Researcher: The target is an SMI1/KNR4 family protein from Bacillaceae.

Target sequence: MIHNGQRDEYIAVIENYTLLSLEEILYTWQTLKELLDGGEFEDFSEIEPIGPVKKEFWWNPRWISIATNGGGDDICIDLDPDEGGKIGKIITFWHDWEQREVIADSLEEWITATISHTDH

Starting minibinder: DNWRNTLKLQSGGKRLEVKLRKVGDRYEGVLRDSDGNVVSVSTSNKEEYKKFLKYAIKILEKLLKKEKRKRRRNSLKFVIAILRLALRLAQ

The two are predicted to dock like this:
């Protein structure tokens, strides 16, 4: 067997997150926007950022989900960073957890780092 | 496949999964727990689909009333929010 961890490590990075098609990106955004507009996040307003991510939003309409684990947790492009942050940086979004972490300064950096950490 | 994967909640070794999809005129929904209990719907009848959504919401709201752990409460709230949206869209 290819070592379970070797195949799983590469696939786990991709299996935990599936890249969204353009249609899926729009659909995901529209769904989250509907929840926001309906007030469903008002009990969720506390987040704990790691990096320059604005604190007042459980989900911010300027976060664009580009990958998902299928359970409500996404990788987003942050188009509304807090002071000192790069526009277009990559952050985590958890549906149920307040952590928002900057994991890359750009989409290219994120993809490159993800490939670099996969060992076959 | 247009499954709206909503959530896998784990609490005390238990898991809940709620999945929704609409394919053409058909509505499909699944509520599954880790004990193997499954409630599902596959129908072109909006009223049967709405009954499933209301049932799933009631189950999750009962769990929410009992759940004290913040992250698990957030998970239940999020899934309930998705179900409420689905119910509104099915009107």
């Amino acid at each position: 067997m290819i070592h379970n961890g070797q195949r799983d490590e590469y696939i786990a990075v991709i299996e935990n997150y599936t890249l969204l098609s353009l249609e899926e990106i729009l659909y995901t955004w529209q769904t989250l926007k509907e929840l926001l507009d309906g007030g469903e996040f008002e009990d969720f307003s506390e987040i704990e950022p790691i990096g320059p991510v604005k604190k007042e939003f459980w989900w911010n309409p300027r976060w664009i989900s580009i990958a998902t684990n299928g359970g409500g947790d996404d990788i987003c492009i942050d188009l509304d960073p807090d002071e000192g942050g790069k526009i277009g940086k990559i952050i985590t979004f958890w549906h149920d957890w307040e952590q928002r972490e900057v994991i890359a300064d750009s989409l290219e950096e994120w993809i490159t780092a993800t490939i670099s950490h996969t060992d076959h | 496949d247009n499954w709206r994967n909503t959530l896998k909640l784990q609490s005390g070794g238990k898991r809940l999964e709620v999945k929704l999809r609409k394919v053409g005129d058909r509505y499909e929904g699944v509520l599954r727990d880790s004990d193997g209990n499954v409630v599902s719907v596959s129908t072109s009848n909006k009223e049967e689909y709405k009954k499933f959504l209301k049932y799933a919401i009631k189950i999750l709201e009962k769990l929410l009333k009992k759940e004290k752990r913040k992250r698990r409460r957030n998970s239940l709230k999020f899934v309930i929010a998705i179900l409420r949206l689905a119910l509104r869209l099915a009107q």

All structures and binding effects here are computed predictions, not measurements.

What does R69→I + S75→G do? Binder loop residue R69 has no steady contact, while S75, in helix 2, hydrogen-bonds to target H95 and rests against D96.

Modeller: Predicted affinity increases, making this the parent sequence. I69 stays clear, and G75 only grazes those target residues. However, binder T6 now meets target G70, and binder K8 forms a backbone hydrogen bond with target G71. Removing the serine side chain may let strand 1 settle closer, though neither replacement is isolated.

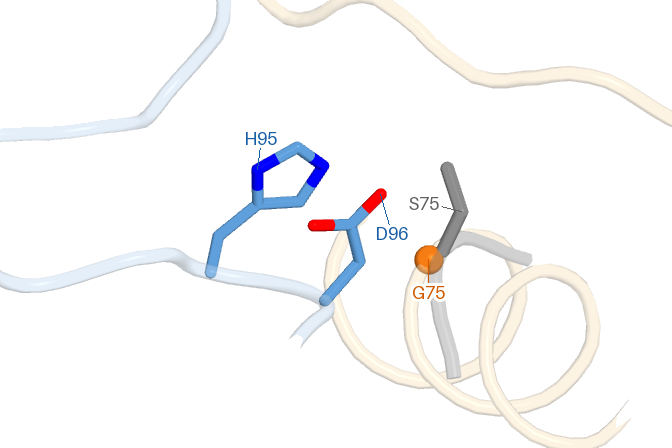
S75→G beside target H95 and D96, with old side chains gray, new ones orange and target residues blue. These views use one predicted model apiece and draw its polar contacts as dashes; a bond that most other predictions lack is treated as absent in the text.

Researcher: And N5→Y + F78→N? N5, in strand 1, hydrogen-bonds to target Y27. F78, in helix 2, nestles among target L32, L35, F41 and H95.

Modeller: Predicted affinity is far lower, so the parent sequence stays. Y5 touches target T31, N78 retains only H95, and the bond to G71 disappears. A small polar amide probably cannot fill that largely hydrophobic pocket.

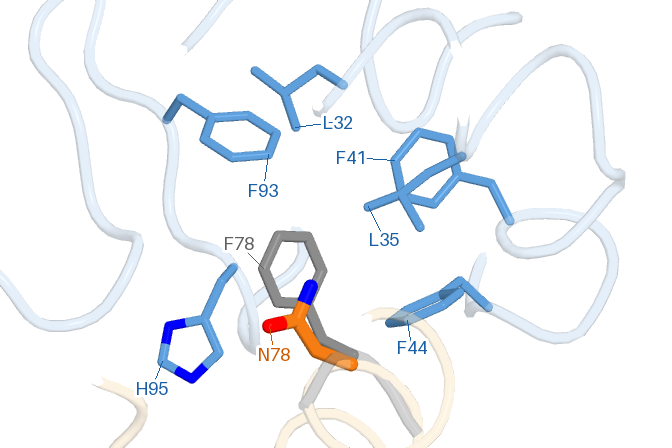
F78→N with target L32, L35, F41 and H95.

Researcher: What about L7→I + K77→Q? L7 grazes the target's G70–G72 loop, and K77, in helix 2, lies against target F44.

Modeller: This candidate is inferior by the score. Q77 keeps F44 and I7 still only brushes the target, while binder A81 loses target L35. These small differences offer no clear explanation.

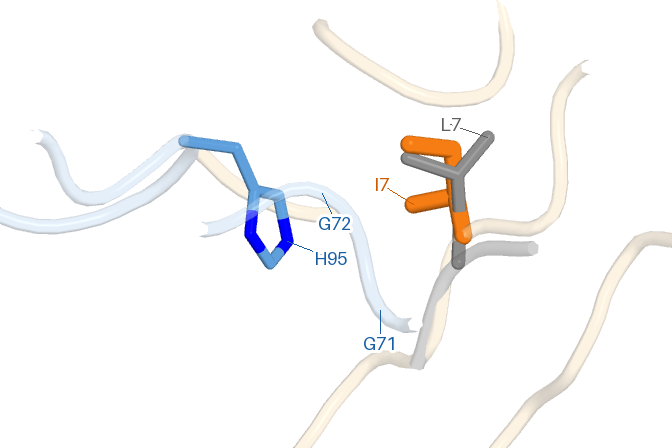
L7→I with target G71, G72 and H95.

Researcher: Next is R71→Q + A81→I, in helix 2. R71 lies against target D96 and W97, forming a salt bridge with D96. A81 touches target L35 and E40.

Modeller: Predicted affinity decreases. Q71 keeps the packing without the salt bridge. I81 additionally reaches target F41 and F44, but binder F78 loses target L35 and binder R84 loses its bridge to target E40. Lost charge pairing and crowding could both contribute.

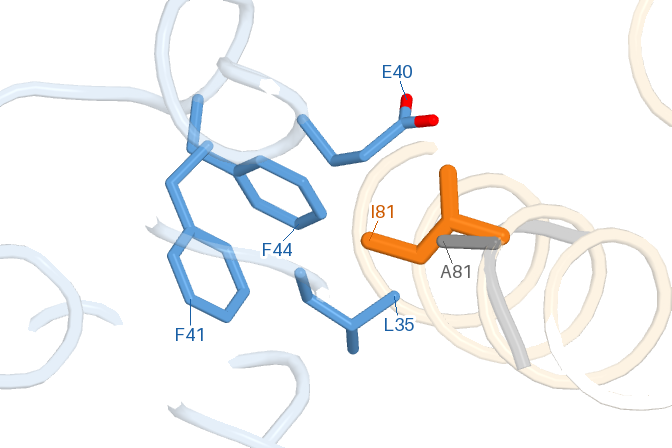
A81→I with target L35, E40, F41 and F44.

Researcher: How does L7→R + F78→L fare? L7 skims the target's glycine loop, and F78 occupies the pocket.

Modeller: It is far inferior by the score, and the binder has no reliable placement. Leucine may be too small to replace the ring, or arginine may disturb strand 1.

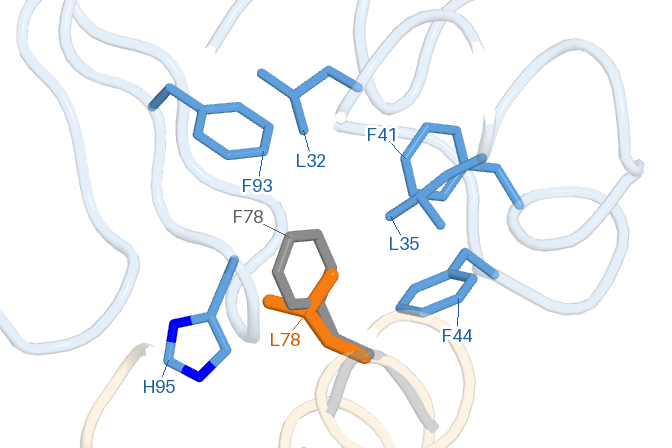
F78→L overlaid on the earlier pose, with target L32, L35, F41 and H95.

Researcher: Consider R84→K + L85→V, further along helix 2. R84 pairs with target E40, and L85 covers target T31, E34 and L35.

Modeller: The pair is predicted to be very harmful. K84 holds no steady contact despite its charge, and V85 scarcely reaches E34 and L35. Both shorter side chains seem to lack reach.

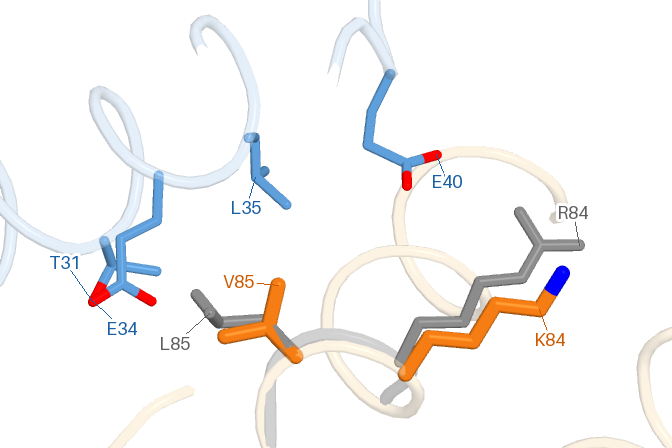
R84→K + L85→V with target T31, E34, L35 and E40.

Researcher: And T43→S + N74→Q? T43, in strand 4, has no steady contact. N74, in helix 2, sits against target F44 and D96.

Modeller: Predicted affinity is lower. S43 stays clear, while Q74 adds target W58 and hydrogen bonds to E98 and the D96 backbone. The added contacts do not account for the decline.

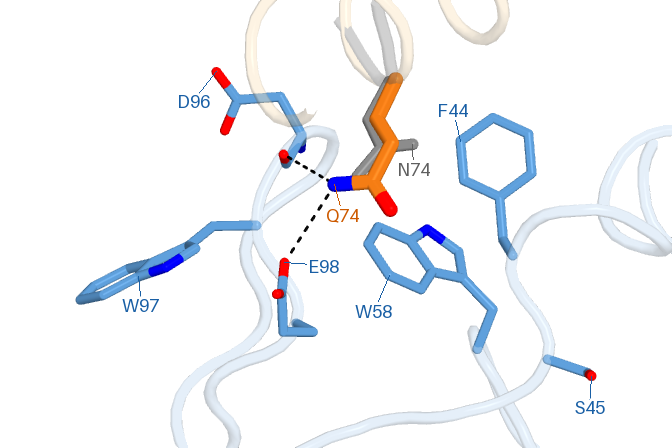
N74→Q with target F44, W58, D96 and E98.

Researcher: What of R4→Q + K8→R, in strand 1? R4 touches target Y27 and forms a salt bridge with E23. K8 bonds through its backbone to target G71 and H95.

Modeller: The candidate is superior by the score and becomes the parent sequence. Q4 keeps Y27 without the salt bridge. R8 preserves the backbone bonds and adds a hydrogen bond to the backbone of target N69. Arginine's branched tip may secure that loop, although Q4 could contribute too.

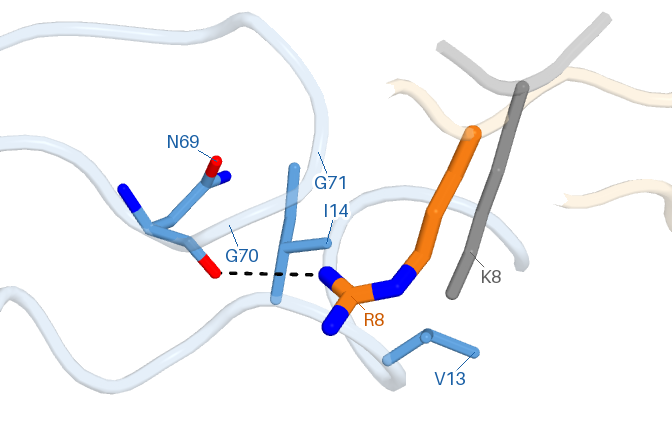
K8→R with target N69, G70 and G71.

Researcher: Then Q10→W + R71→D? Q10, in strand 1, has no steady contact, while R71 pairs with target D96.

Modeller: Predicted affinity decreases sharply. W10 finds no partner, and D71 sits near target E98, whose like charge probably repels it. The binder shifts, losing its hydrogen bonds from R8 to target N69 and from N74 to target D96.

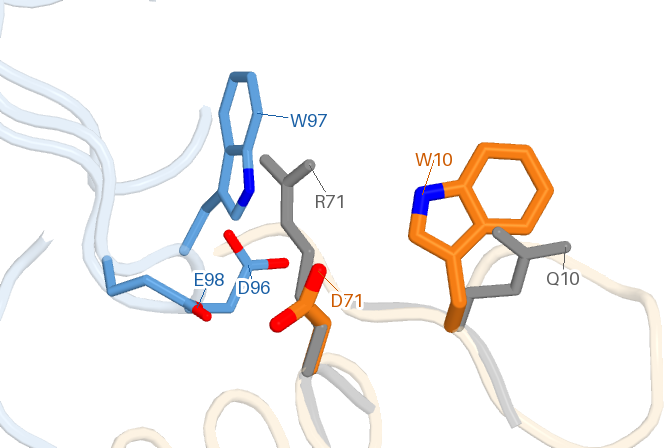
R71→D + Q10→W, the old binder overlaid on the new pose, with target D96, W97 and E98.

Researcher: What happens with K70→E + R71→G? These helix 2 residues form salt bridges with target E98 and D96, respectively.

Modeller: Predicted affinity is much lower, with no dependable binding arrangement. Trading positive charges for a negative one likely clashes with this acidic loop, and glycine may also loosen the helix.

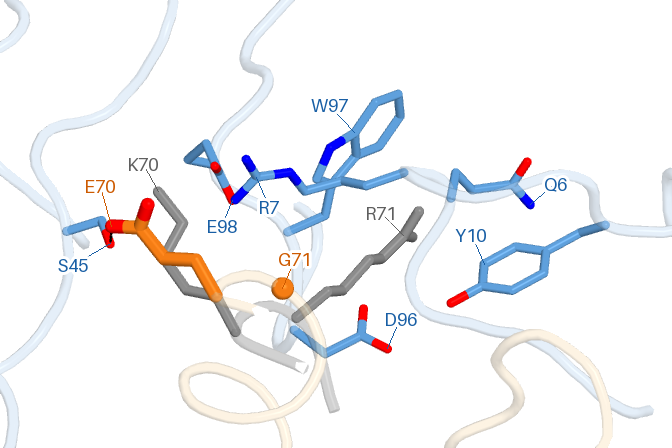
K70→E + R71→G with target D96, W97 and E98.

Researcher: And Q4→R + K14→I? Q4 rests on target Y27. K14, in strand 2, has no steady contact.

Modeller: This is predicted to be harmful. I14 stays clear, R4 only grazes Y27, and binder T6 loses its packing on target G70 and backbone bond to G72. Glutamine may seat the strand better, but K14→I confounds the comparison.

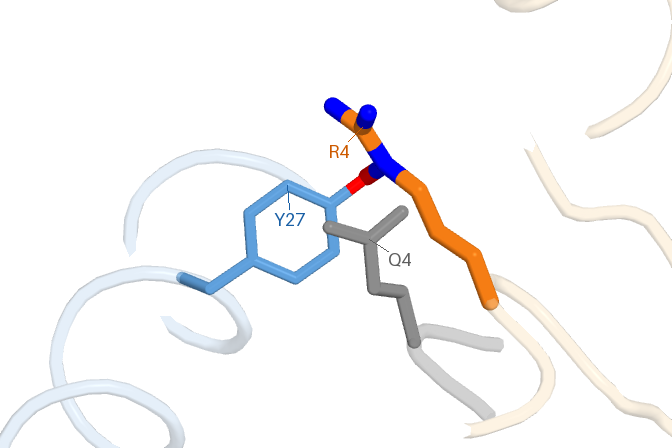
Q4→R with target Y27.

Researcher: How about R8→G + N74→L? R8 grips target N69, G71 and H95. N74 touches target F44 and hydrogen-bonds to the D96 backbone.

Modeller: It is far inferior by the score. G8 loses its hold, and L74 lies against target F41, F44 and W58 instead of bonding to D96. The binder shifts, and its Q4 and N5 contacts with target Y27 go. Hydrophobic packing apparently cannot make up for the lost hydrogen bonds.

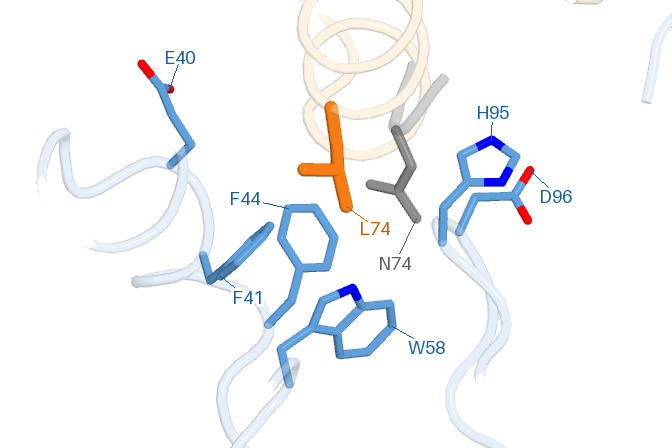
N74→L with target F41, F44, W58 and D96.

Researcher: Now G75→S + K77→W. G75 skims target H95 and D96, and K77 lies on target F44.

Modeller: Predicted affinity decreases greatly. S75 regains its bond to H95, and W77 keeps F44 while bonding to the backbone of target E40. Yet strand 1 loses its backbone bonds to target G71 and G72. This echoes the first candidate, suggesting serine obstructs the strand, though tryptophan may share responsibility.

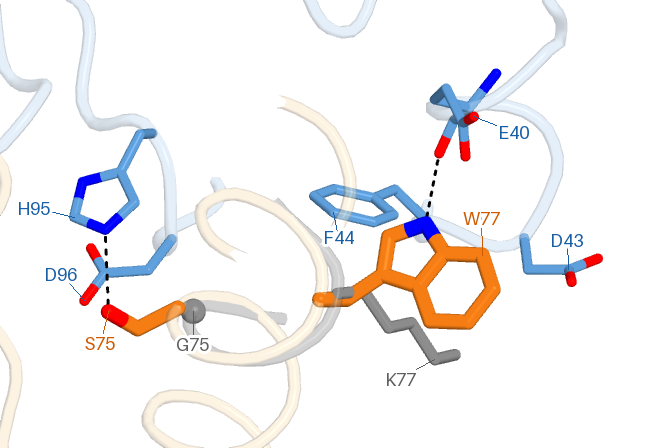
G75→S + K77→W with target E40, F44, H95 and D96.

Researcher: And Q10→D + R72→N? Neither Q10 nor R72, in helix 2, steadily touches the target.

Modeller: The pair is predicted to be harmless, with essentially no change, and the parent sequence stays. Neither new residue makes steady contact, which probably explains the tolerance. Binder W3 takes over from Q4 against target Y27.

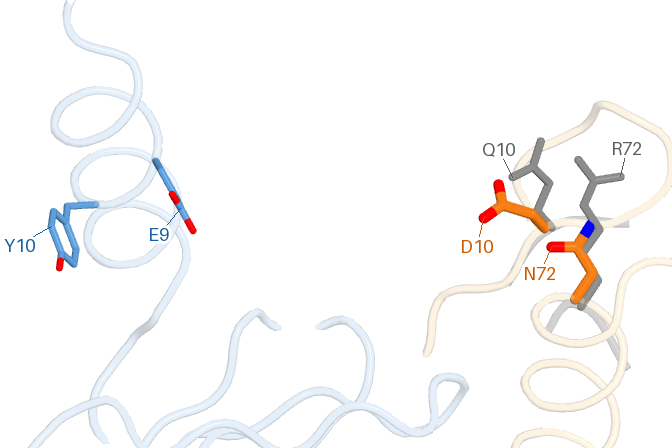
Q10→D + R72→N with target E9 and Y10.

Researcher: What about R72→V + K77→F? R72 has no lasting partner, and K77 contacts target F44.

Modeller: Predicted affinity is far lower. V72 stays clear, F77 touches target E40 and F44, and binder A81 loses target L35. Lysine may suit the acidic surroundings better than a ring, while valine may weaken the helix.

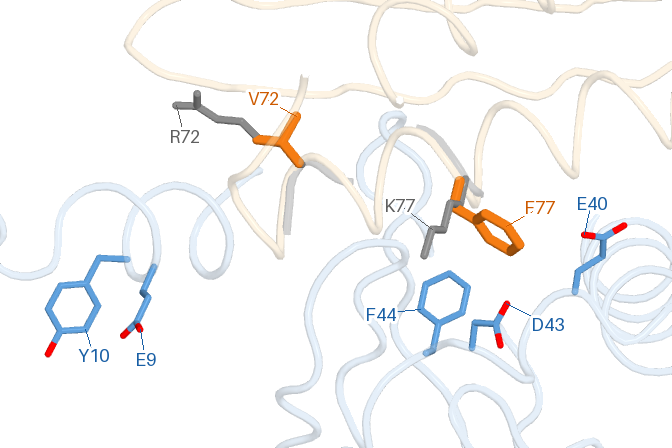
R72→V + K77→F with target E40, D43 and F44.

Researcher: Take L7→K + K70→N. L7 brushes the glycine loop, and K70 pairs with target E98.

Modeller: This is predicted to be strongly harmful. K7 makes no steady contact, and N70 hydrogen-bonds to target S45 and E98. The binder shifts, and strand 1 loses contacts with target N69, G70 and G72. Neutral hydrogen bonds may be a poor substitute for the salt bridge, or K7 may unsettle the strand.

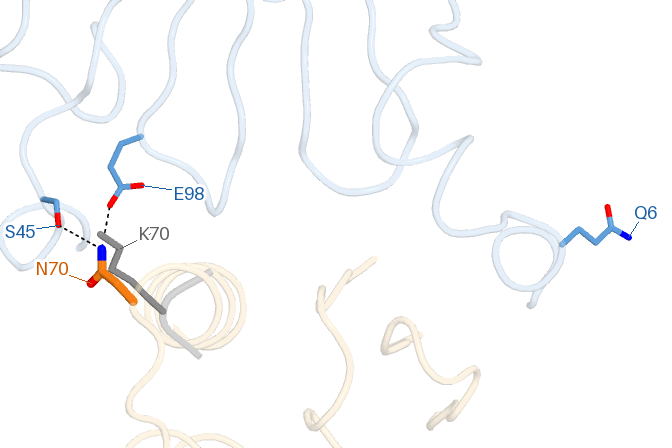
K70→N with target S45 and E98.

Researcher: And R71→L + F78→A? R71 lies on target D96 and W97, and F78 fills the pocket around target L35.

Modeller: The candidate is far inferior by the score, and its placement is uncertain. Removing both a charge pair and the pocket's ring plausibly leaves helix 2 poorly anchored.

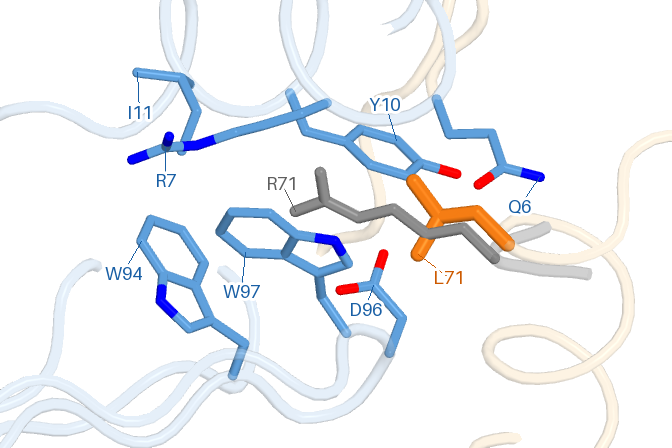
R71→L overlaid on the earlier pose, with target W94, D96 and W97.

Researcher: What does N74→Q + A81→I give? N74 contacts target F44 and D96, and A81 meets target L35 and E40.

Modeller: Predicted affinity decreases. Q74 adds hydrogen bonds to target S45, and I81 reaches F41 and F44. As in the earlier isoleucine candidate, binder F78 trades target L35 for F44, suggesting that bulk at 81 nudges the ring aside.

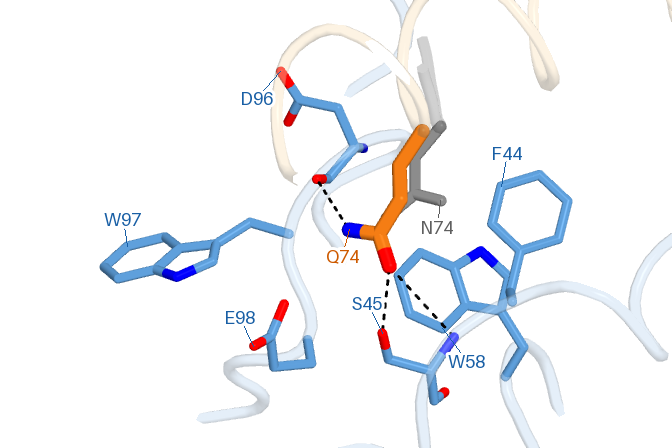
N74→Q with target F44, S45 and D96.

Researcher: And Q10→E + R71→N? Q10 has no steady contact, while R71 holds target D96 and W97.

Modeller: Predicted affinity is much lower. E10 stays clear, N71 hardly reaches D96, and binder N74 loses its bond to that residue's backbone. Since an acid at 10 was tolerated earlier, losing arginine's charge and length is the likelier cause.

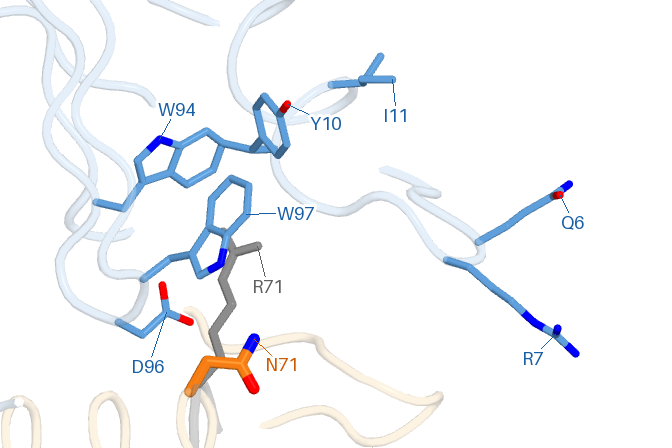
Q10→E + R71→N is represented by R71→N alone, with target W94, D96 and W97.

Researcher: Which design is best overall, and what does this target want?

Modeller: The best carries R4→Q + K8→R + R69→I + S75→G. It is far superior to the start by the score, with a confidently predicted interface.

Final sequence: DNWQNTLRLQSGGKRLEVKLRKVGDRYEGVLRDSDGNVVSVSTSNKEEYKKFLKYAIKILEKLLKKEKIKRRRNGLKFVIAILRLALRLAQ

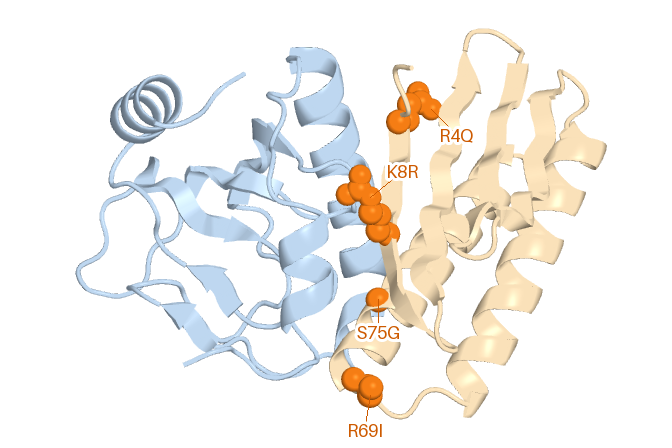
The whole final complex, target pale blue and binder pale orange, with changed side chains as orange spheres.

Modeller: On helix 2, the predictions favor aromatic F78 in the pocket of target L32, L35, F41 and H95, supported by small A81 and hydrophobic I82 and L85 against target L35. Long, positive K70 and R71 suit target E98 and D96. Binder N74 bonds to the D96 backbone, and K77 covers target F44.

On strand 1, they favor polar Q4 and N5 against target Y27, backbone pairing of T6 and R8 with target G72 and G71, and arginine at 8 reaching target N69. Glycine at binder position 75 seems to leave room for this.

Because replacements came in pairs, individual effects remain inferences. The predictions disfavor shrinking F78 or L85, neutralizing or reversing the charges at 70 and 71, charging position 7, and adding bulk at 74, 75, 77 or 81, even when that brings extra contacts.